# Designing a minibinder against Legionella bile acid beta-glucosidase

The binder covers a helical surface of Legionella bile acid beta-glucosidase, where aromatic and aliphatic side chains lie among charged ones. The target sequence may represent only one domain of the enzyme.

Target: MYSDELFDHTFNECVNEWNNVIVPYYNNFLDYIKNCDPRSPMISRYIEQGWTHYAYLHRNLAEKIYTELKMVEDELSPQQKARYNELVTYMKDSLTDEKQTFNQIVQARKRQLNNPIPMPIFEEQIESNQIFPDNSIYHCISFE

Starting binder, 89 residues: EEEEEDDDEDIINNIYWSLADVLFFFLFNDSDNIKFIFSLLDKLEDFLDDAADDDDDDDAIRAAKSLISDFKQFFKRVLKRKKRRRRRR

Predicted structure:
Amino acid sequence: MYSDELFDHTFNECVNEWNNVIVPYYNNFLDYIKNCDPRSPMISRYIEQGWTHYAYLHRNLAEKIYTELKMVEDELSPQQKARYNELVTYMKDSLTDEKQTFNQIVQARKRQLNNPIPMPIFEEQIESNQIFPDNSIYHCISFE
Amino acid sequence: EEEEEDDDEDIINNIYWSLADVLFFFLFNDSDNIKFIFSLLDKLEDFLDDAADDDDDDDAIRAAKSLISDFKQFFKRVLKRKKRRRRRR
């Protein structure tokens, strides 16, 4: 049996990387895109560069999860397997939400280019996030 | 009529999200499915090649090609580690 001490150490490292590297990067990336001038000729390049780095962060975490947990899955207890599945399911659901949020931000940027917000109402809408969806907060994984 | 210039951003986003799908297929499914993963990565390369013109200077296309190559190299390492583990058992 894979020891609970070794499993917990590895599992916590993965959760910490998600909570302390990936989630903060994604939230900062979204915040940057939301605040950039949508008419900037560099915005597409910034989106591409940020997304490339985000993909590498996910691949690096997936590599750690696979090599340290999945490859030894036949040595894991049923409880350890259940926790593995919870982690991967949470990450997959989070990525689904991230994709939806990112697509909404891209579409809002395109709308600003084509349909500028009228001046009298614009001040209140800018402060209220009405231009972009307020769904950029991703909850950190709580580990039992 | 509208130009096709905004298609580059949609293409790149589609590649990145497809790679995310490949990662989670890899993590959820039986580890013996690595050959299927290579076929998915090949399809992504074909999609990117079909969308690319003579734009090797396009940073987004170049970044997407590099990312797919890095994913292929990652899965090759995984297959090699899996072979070593089987021999040790």
């Amino acid at each position: 049996m894979y020891s609970d001490e070794l499993f917990d150490h590895t599992f916590n490292e993965c959760v910490n990387e998600w909570n302390n590297v990936i989630v903060p990067y994604y939230n900062n990336f979204l915040d940057y895109i939301k605040n950039c001038d949508p008419r900037s000729p560099m915005i597409s390049r910034y989106i591409e560069q940020g997304w490339t780095h985000y993909a590498y962060l996910h691949r690096n975490l997936a590599e750690k999860i696979y090599t340290e947990l999945k490859m030894v899955e036949d040595e894991l207890s049923p409880q350890q397997k259940a926790r593995y599945n919870e982690l991967v399911t949470y990450m997959k659901d989070s990525l689904t939400d991230e994709k939806q949020t990112f697509n909404q931000i891209v579409q809002a940027r395109k709308r600003q280019l084509n349909n500028p917000i009228p001046m009298p109402i614009f001040e209140e809408q800018i402060e209220s996030n009405q231009i972009f969806p307020d769904n950029s907060i991703y909850h950190c994984i709580s580990f039992e | 009529e509208e130009e096709e210039e905004d298609d580059d951003e949609d293409i790149i986003n589609n590649i990145y999200w497809s790679l995310a799908d490949v990662l989670f297929f890899f993590l959820f499914n039986d580890s013996d499915n690595i050959k299927f993963i290579f076929s998915l990565l090949d399809k992504l390369e074909d999609f990117l090649d079909d969308a690319a013109d003579d734009d090797d200077d396009d940073d987004a296309i170049r970044a997407a090609k590099s990312l797919i190559s890095d994913f292929k190299q990652f899965f090759k390492r995984v297959l090699k580690r899996k072979k070593r583990r089987r021999r040790r058992r």

The binder's first helix runs from the target's Phe102 and Trp51, past Leu95 and Val88, to Tyr66. Its third helix follows the target's Ala55, Tyr56, Arg59 and Met71, with salt bridges toward both ends of the site. All structures and changes in binding described here are computed, not measured. Each mutant is made from the incumbent, the best design so far, and compared with it.

## L23I/F24N/L27F/R81S

Predicted affinity is far lower for L23I/F24N/L27F/R81S, and the starting design stays. The mutant cannot be placed reliably on the target. In the incumbent, binder Leu23, Phe24 and Leu27 cover a largely nonpolar stretch that includes the target's Ala62, Val88 and Leu95, while binder Arg81 pairs with target Glu63. Polar asparagine seems a poor fit for that stretch, but no replacement can be blamed individually.

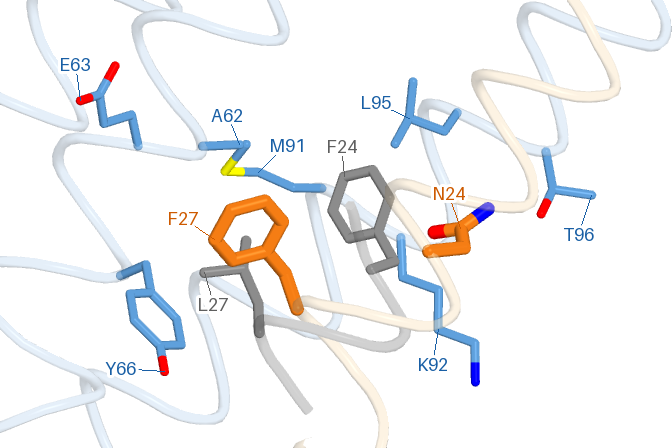
L27F and F24N near target Ala62, Tyr66, Met91 and Leu95, with old side chains gray, new ones orange and target residues blue. Each close-up shows one of several predicted models, with close polar atoms joined by dashes; some don't hold up in repeat predictions, and the text doesn't count them.

## D6A/F24K/L67I/K82N

D6A/F24K/L67I/K82N is predicted to destabilize the complex and is dropped. Its binding geometry is uncertain. Binder Asp6 and Lys82 have little contact to lose, so suspicion falls on the other sites: Leu67 rests against the target's Ala55 and Tyr56, and F24K puts a charge where a ring meets the target's Val88, Met91 and Leu95.

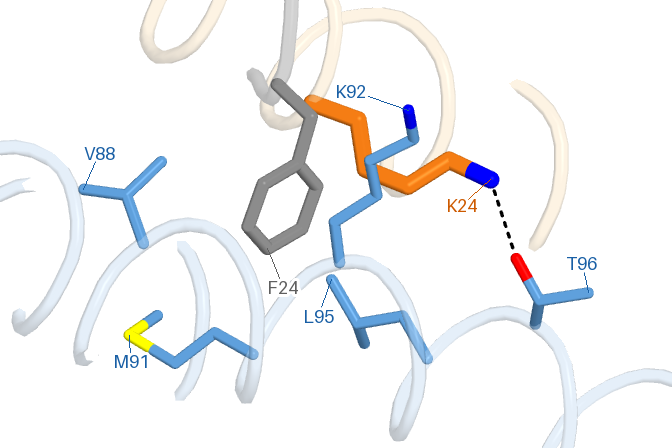
F24K beside the target's Val88, Met91, Lys92 and Leu95.

## F26I

With F26I alone, predicted binding is weaker, so the incumbent stands. Binder Phe26 lies against the target's Tyr66, and no dependable arrangement emerges with isoleucine. A flat ring may suit the tyrosine better than a branched chain does.

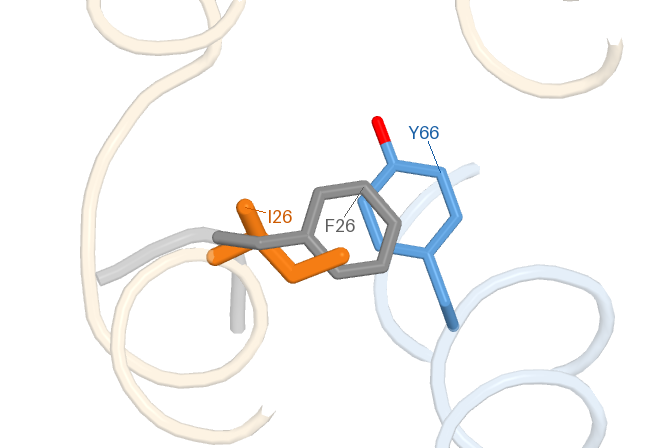
F26I next to the target's Tyr66.

## A20M

A20M is predicted to stabilize the complex and becomes the incumbent. Binder Ala20 only grazes the target's Leu95, whereas methionine reaches the target's Ala55 and His58. Binder Phe71 also gains contact with that alanine. The long, flexible, nonpolar side chain probably fills space that a methyl group leaves empty.

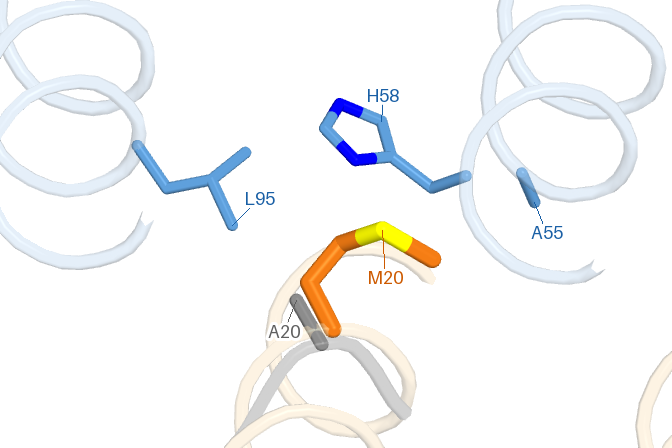
A20M among the target's Ala55, His58 and Leu95.

## Y16A

Predicted affinity is higher with Y16A, which is carried forward alongside Met20. Alanine still touches the target's Trp51, as tyrosine does. Binder Glu9 gains a hydrogen bond to target Ser44 and binder Ile12 meets target Glu48, although contacts from binder Asp7 to target Lys110 and binder Ala63 to target Glu48 lapse. Removing the ring may let this end of the helix settle more comfortably.

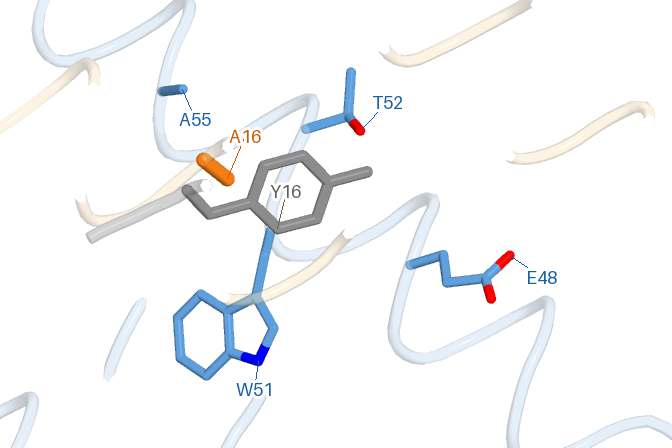
Y16A near the target's Glu48, Trp51, Thr52 and Ala55.

## N13F/L23F/F24N/L67F

N13F/L23F/F24N/L67F is predicted to be very damaging and is discarded. With no trustworthy model of the complex, the cause is open. The mutant again removes binder Phe24 from the target's Met91 and Leu95, and adds bulk at binder positions facing the target's Phe102, Ala62 and Ala55.

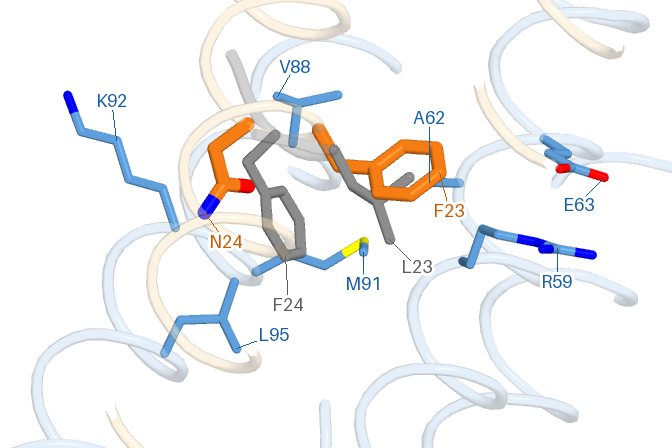
F24N and L23F near the target's Arg59, Ala62, Val88, Met91 and Leu95.

## R81L

R81L lowers predicted affinity and is not kept. Leucine touches the target's Thr67 and Met71, just as the incumbent's arginine does. Elsewhere, binder Asp30 loses its hydrogen bond to target Tyr66, but the contacts offer no clear explanation.

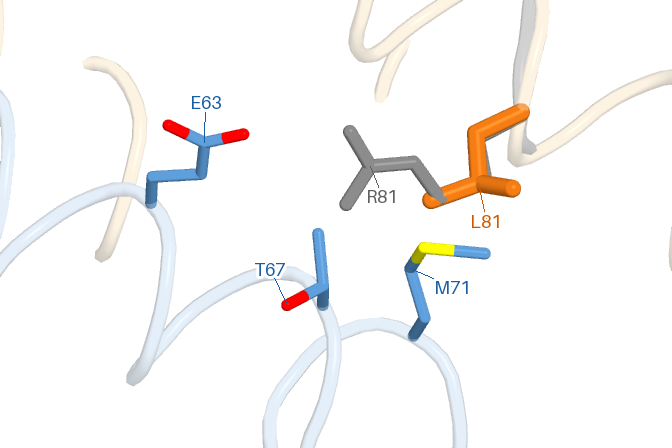
R81L beside the target's Glu63, Thr67 and Met71.

## D30Q/R77N/V78Y/K82W

Predicted binding is much weaker for D30Q/R77N/V78Y/K82W, leaving the incumbent in place. Binder Gln30 gives up the aspartate's contacts with target Tyr66 and Lys70, and binder Asn77 loses the salt bridge to target Glu63. The larger rings add little: binder Tyr78 meets target Tyr66 as valine does, and binder Trp82 only brushes target Met71. The polar losses plausibly contribute, even though like-charge pairings disappear with them.

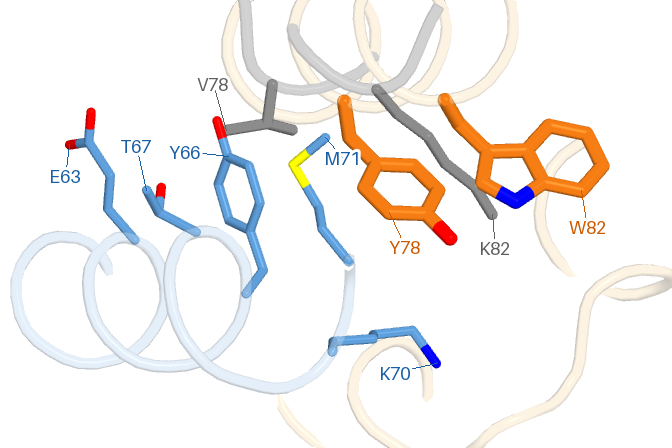
V78Y and K82W near the target's Tyr66, Lys70 and Met71.

## S66V

S66V is predicted to be tolerated, with no clear gain, and is not adopted. Serine and valine at this binder position both make only glancing contact with the target's Tyr56. A more hydrophobic side chain probably earns little when it has so little to cover.

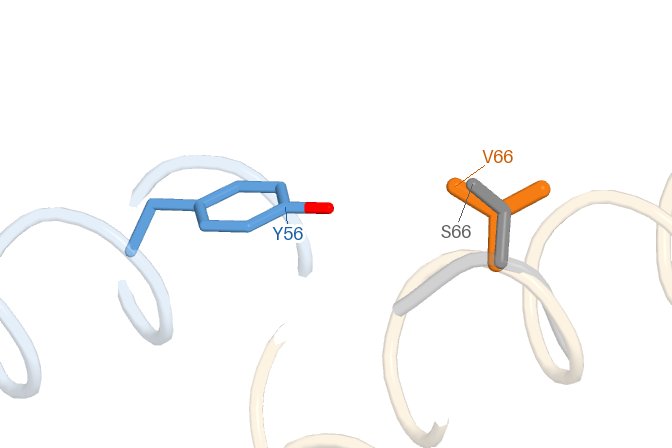
S66V beside the target's Tyr56.

## F71M

F71M is predicted to destabilize the complex greatly, so phenylalanine stays. Binder Phe71 spans the target's Ala55 and Arg59, while methionine reaches only the arginine. Hydrogen bonds from binder Asp70 to target Tyr56 and binder Asp30 to target Tyr66 also vanish. Hydrophobicity alone appears insufficient here, and a broad, rigid ring may hold the neighboring contacts in position.

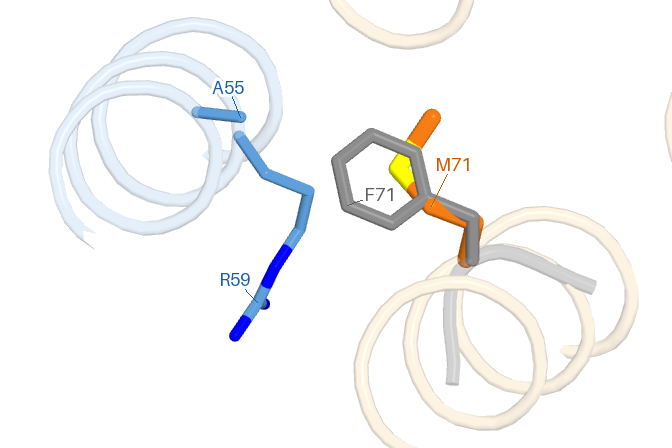
F71M against the target's Ala55 and Arg59.

## L27Q/L67I/F71L/R77H

Predicted affinity is far lower for L27Q/L67I/F71L/R77H, which is set aside. No reliable complex is obtained. Binder Leu27 normally nestles among the target's Ala62, Ile65, Tyr66 and Val88, an unpromising place for glutamine's amide. The mutant also alters binder Leu67, removes the Phe71 ring and replaces the arginine paired with target Glu63, so the effects cannot be separated.

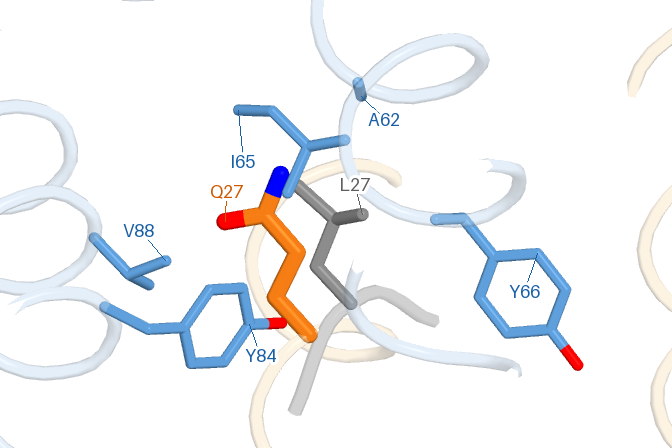
L27Q among the target's Ala62, Ile65, Tyr66, Tyr84 and Val88.

## N13V

N13V leaves predicted binding about the same, and the incumbent is retained. Valine keeps the asparagine's contact with target Phe102 and adds target Trp51. Losses may offset this, including binder Asp10's salt bridge to target Lys110. Binder Asp30's hydrogen bond to target Tyr66 disappears here too, so its loss is not in itself a dependable sign of damage.

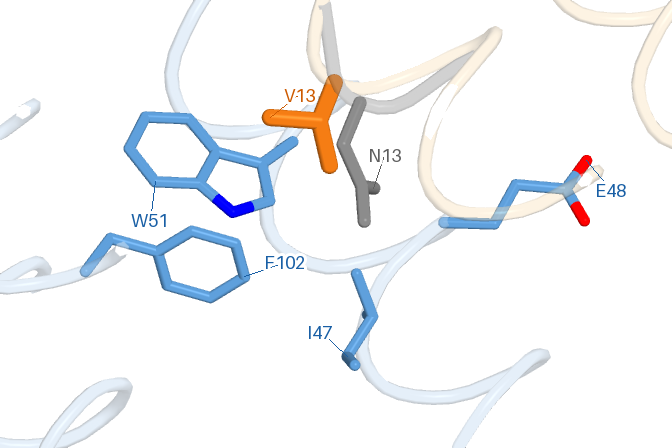
N13V near the target's Ile47, Trp51 and Phe102.

## W17E

W17E is predicted to be damaging and is not carried forward. Binder Trp17 spreads across the target's Trp51, Leu95, Glu98, Lys99 and Phe102. Glutamate retains only Trp51 and Lys99 among these, without forming a salt bridge. A smaller, charged side chain probably covers this broad patch poorly.

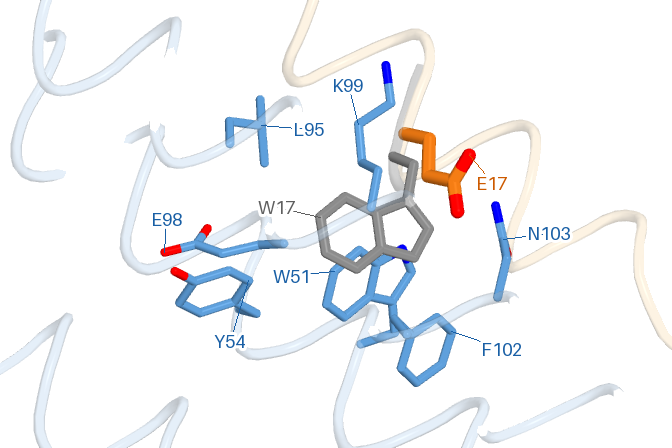
W17E near the target's Trp51, Leu95, Glu98, Lys99 and Phe102.

## W17F/F24Y/F26I/K82R

Predicted binding is weaker for W17F/F24Y/F26I/K82R, and the incumbent holds. Binder Phe17 keeps most of the tryptophan's contacts, Tyr24 hydrogen-bonds to target His58 but leaves target Val88, and Ile26 still touches target Tyr66. Binder Arg82 leaves target Met71 and approaches the like-charged target Lys70. That repulsion may contribute, as may F26I, which is already unfavorable alone.

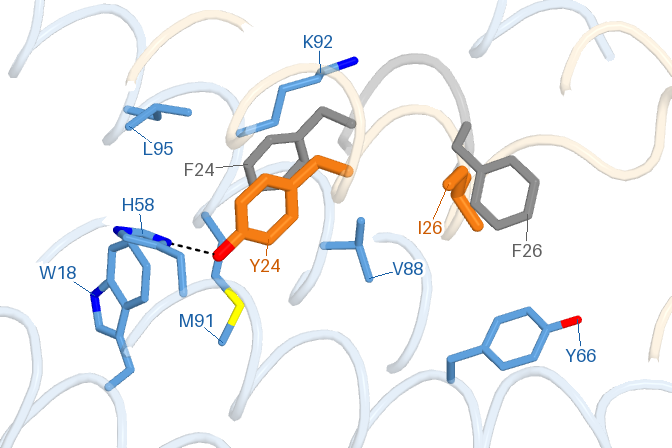
F24Y and F26I near the target's His58, Tyr66, Val88 and Leu95, with the old binder laid onto the new pose.

## N13F/D21K/N29D/R81L

N13F/D21K/N29D/R81L is predicted to be advantageous, and the whole set enters the incumbent. Where binder Asn13 touches only target Phe102, phenylalanine also reaches target Trp51 and Lys99. Binder Trp17 gives up target Trp51, Glu98 and Phe102 but gains a hydrogen bond to the backbone of target Leu95.

Binder Lys21 and Asp29 only skim target Leu95 and Lys70, respectively, and binder Leu81 keeps target Met71 while losing Thr67. The new ring is an attractive explanation, but it is never tested alone. R81L, unfavorable by itself, may be either a passenger or a help in this setting.

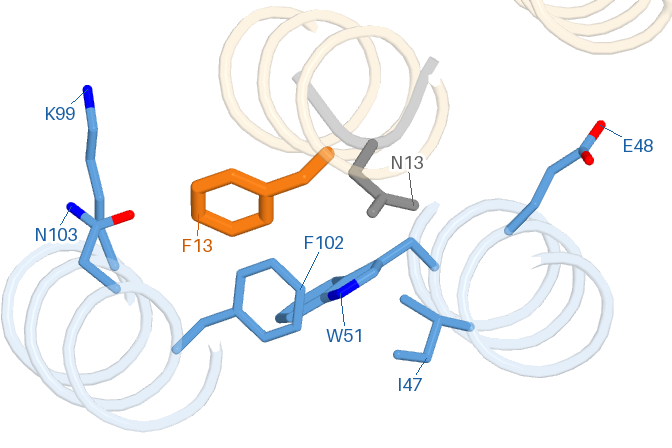
N13F among the target's Trp51, Lys99 and Phe102.

## W17F

Predicted affinity is essentially unchanged by W17F, so tryptophan stays. Phenylalanine cannot donate the hydrogen bond to target Leu95's backbone, but it still touches the target's Leu95 and Lys99 and adds Tyr54, Glu98 and Phe102. Set beside W17E, this suggests that aromatic coverage matters more than the particular ring.

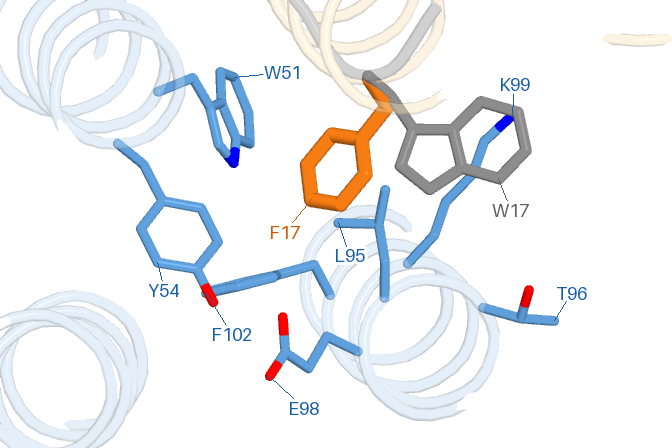
W17F among the target's Tyr54, Leu95, Glu98, Lys99 and Phe102.

## E5L/D29N/D70R/F71L

E5L/D29N/D70R/F71L is predicted to destabilize the complex severely and is dropped. Its placement is too uncertain to read new contacts. Binder Glu5 and Asp29 are peripheral, whereas Asp70 hydrogen-bonds to target Tyr56 and Phe71 covers target Ala55 and Arg59. Losing that ring is a likely contributor, given F71M, and the new arginine could also be repelled by target Arg59.

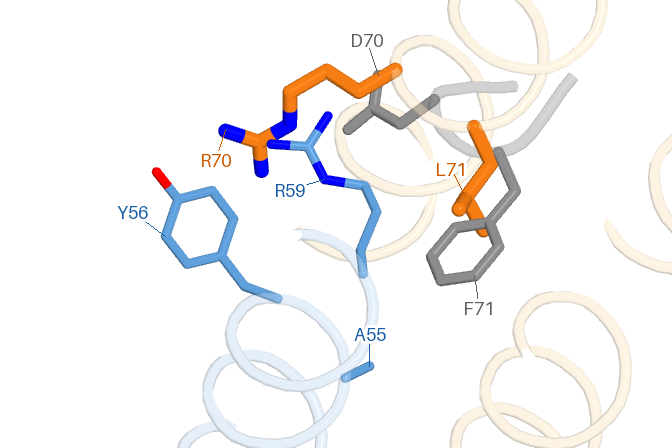
D70R and F71L near the target's Ala55, Tyr56 and Arg59.

## V78F

With V78F, predicted affinity is lower, and valine remains. Phenylalanine extends the contact from target Tyr66 to Glu63 and Thr67, but binder Asp30 comes away from that tyrosine and binder Phe24 leaves target His58. The extra bulk may disturb the fit elsewhere by more than it gains locally.

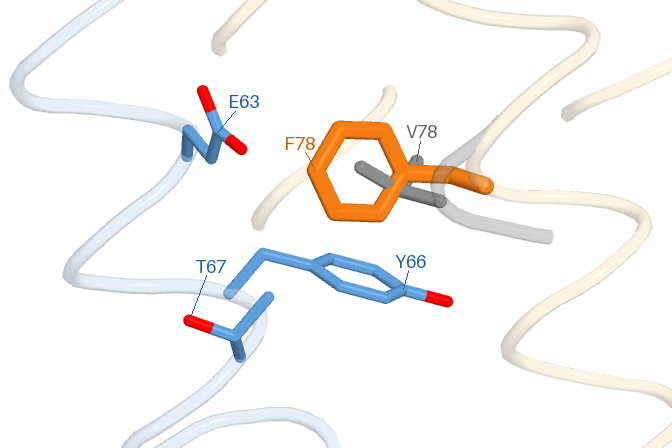
V78F against the target's Glu63, Tyr66 and Thr67.

## A16I/F24L/L81M/R89M

Predicted binding is much weaker for A16I/F24L/L81M/R89M, which is not kept. Binder Leu24 loses the ring's contacts with target His58 and Val88, and binder Met89 gives up the salt bridge to target Glu75. Binder Ile16 touches target Trp51 as alanine does, while binder Met81 adds target Thr67. The losses at positions 24 and 89 are plausible causes, though neither is isolated.

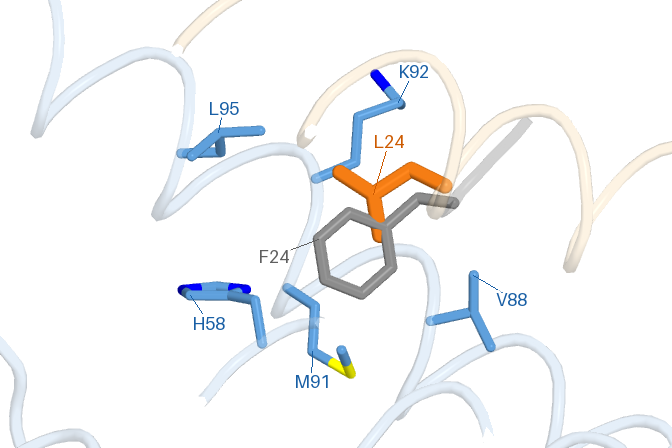
F24L among the target's His58, Val88, Met91, Lys92 and Leu95.

## The final design

The best design carries N13F/Y16A/A20M/D21K/N29D/R81L. Its predicted binding is far stronger than that of the starting design, and its interface is modelled with confidence.

Final binder: EEEEEDDDEDIIFNIAWSLMKVLFFFLFDDSDNIKFIFSLLDKLEDFLDDAADDDDDDDAIRAAKSLISDFKQFFKRVLKLKKRRRRRR

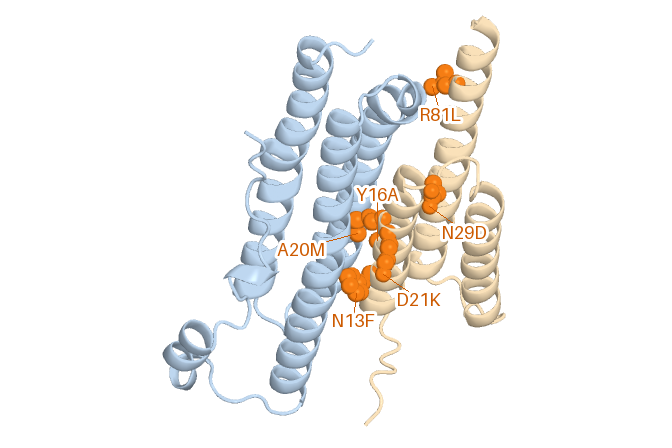
The whole final complex, with the target pale blue, the binder pale orange and side chains that differ from the start as orange spheres.

## What this target wants from a binder

The predictions favor a nonpolar face on the binder's first helix, with side chains sized to the space available. Methionine at position 20 reaches the target's Ala55 and His58, while alanine is preferred to tyrosine at 16, against target Trp51. Position 17 suits either tryptophan or phenylalanine over target Leu95 and Lys99. Phenylalanine at 13 bridges target Trp51 and Phe102, though its support comes only from a combined mutant.

Further along, the models favor binder Phe26 against target Tyr66. Binder Leu23, Phe24 and Leu27 cover the stretch around target Ala62, Val88 and Leu95. Every mutant altering them has weaker predicted binding, but always with other replacements present.

On the third helix, binder Phe71 over target Ala55 and Arg59 has the strongest support, and compact valine is preferred at 78. Binder Asp70's hydrogen bond to target Tyr56, and the salt bridges from binder Arg77 and Arg89 to target Glu63 and Glu75, are reasonable to preserve, though individually untested.

The predictions argue against removing the ring at binder positions 17, 26 or 71, adding one at 78, or putting polar side chains into the nonpolar patch at 24 and 27.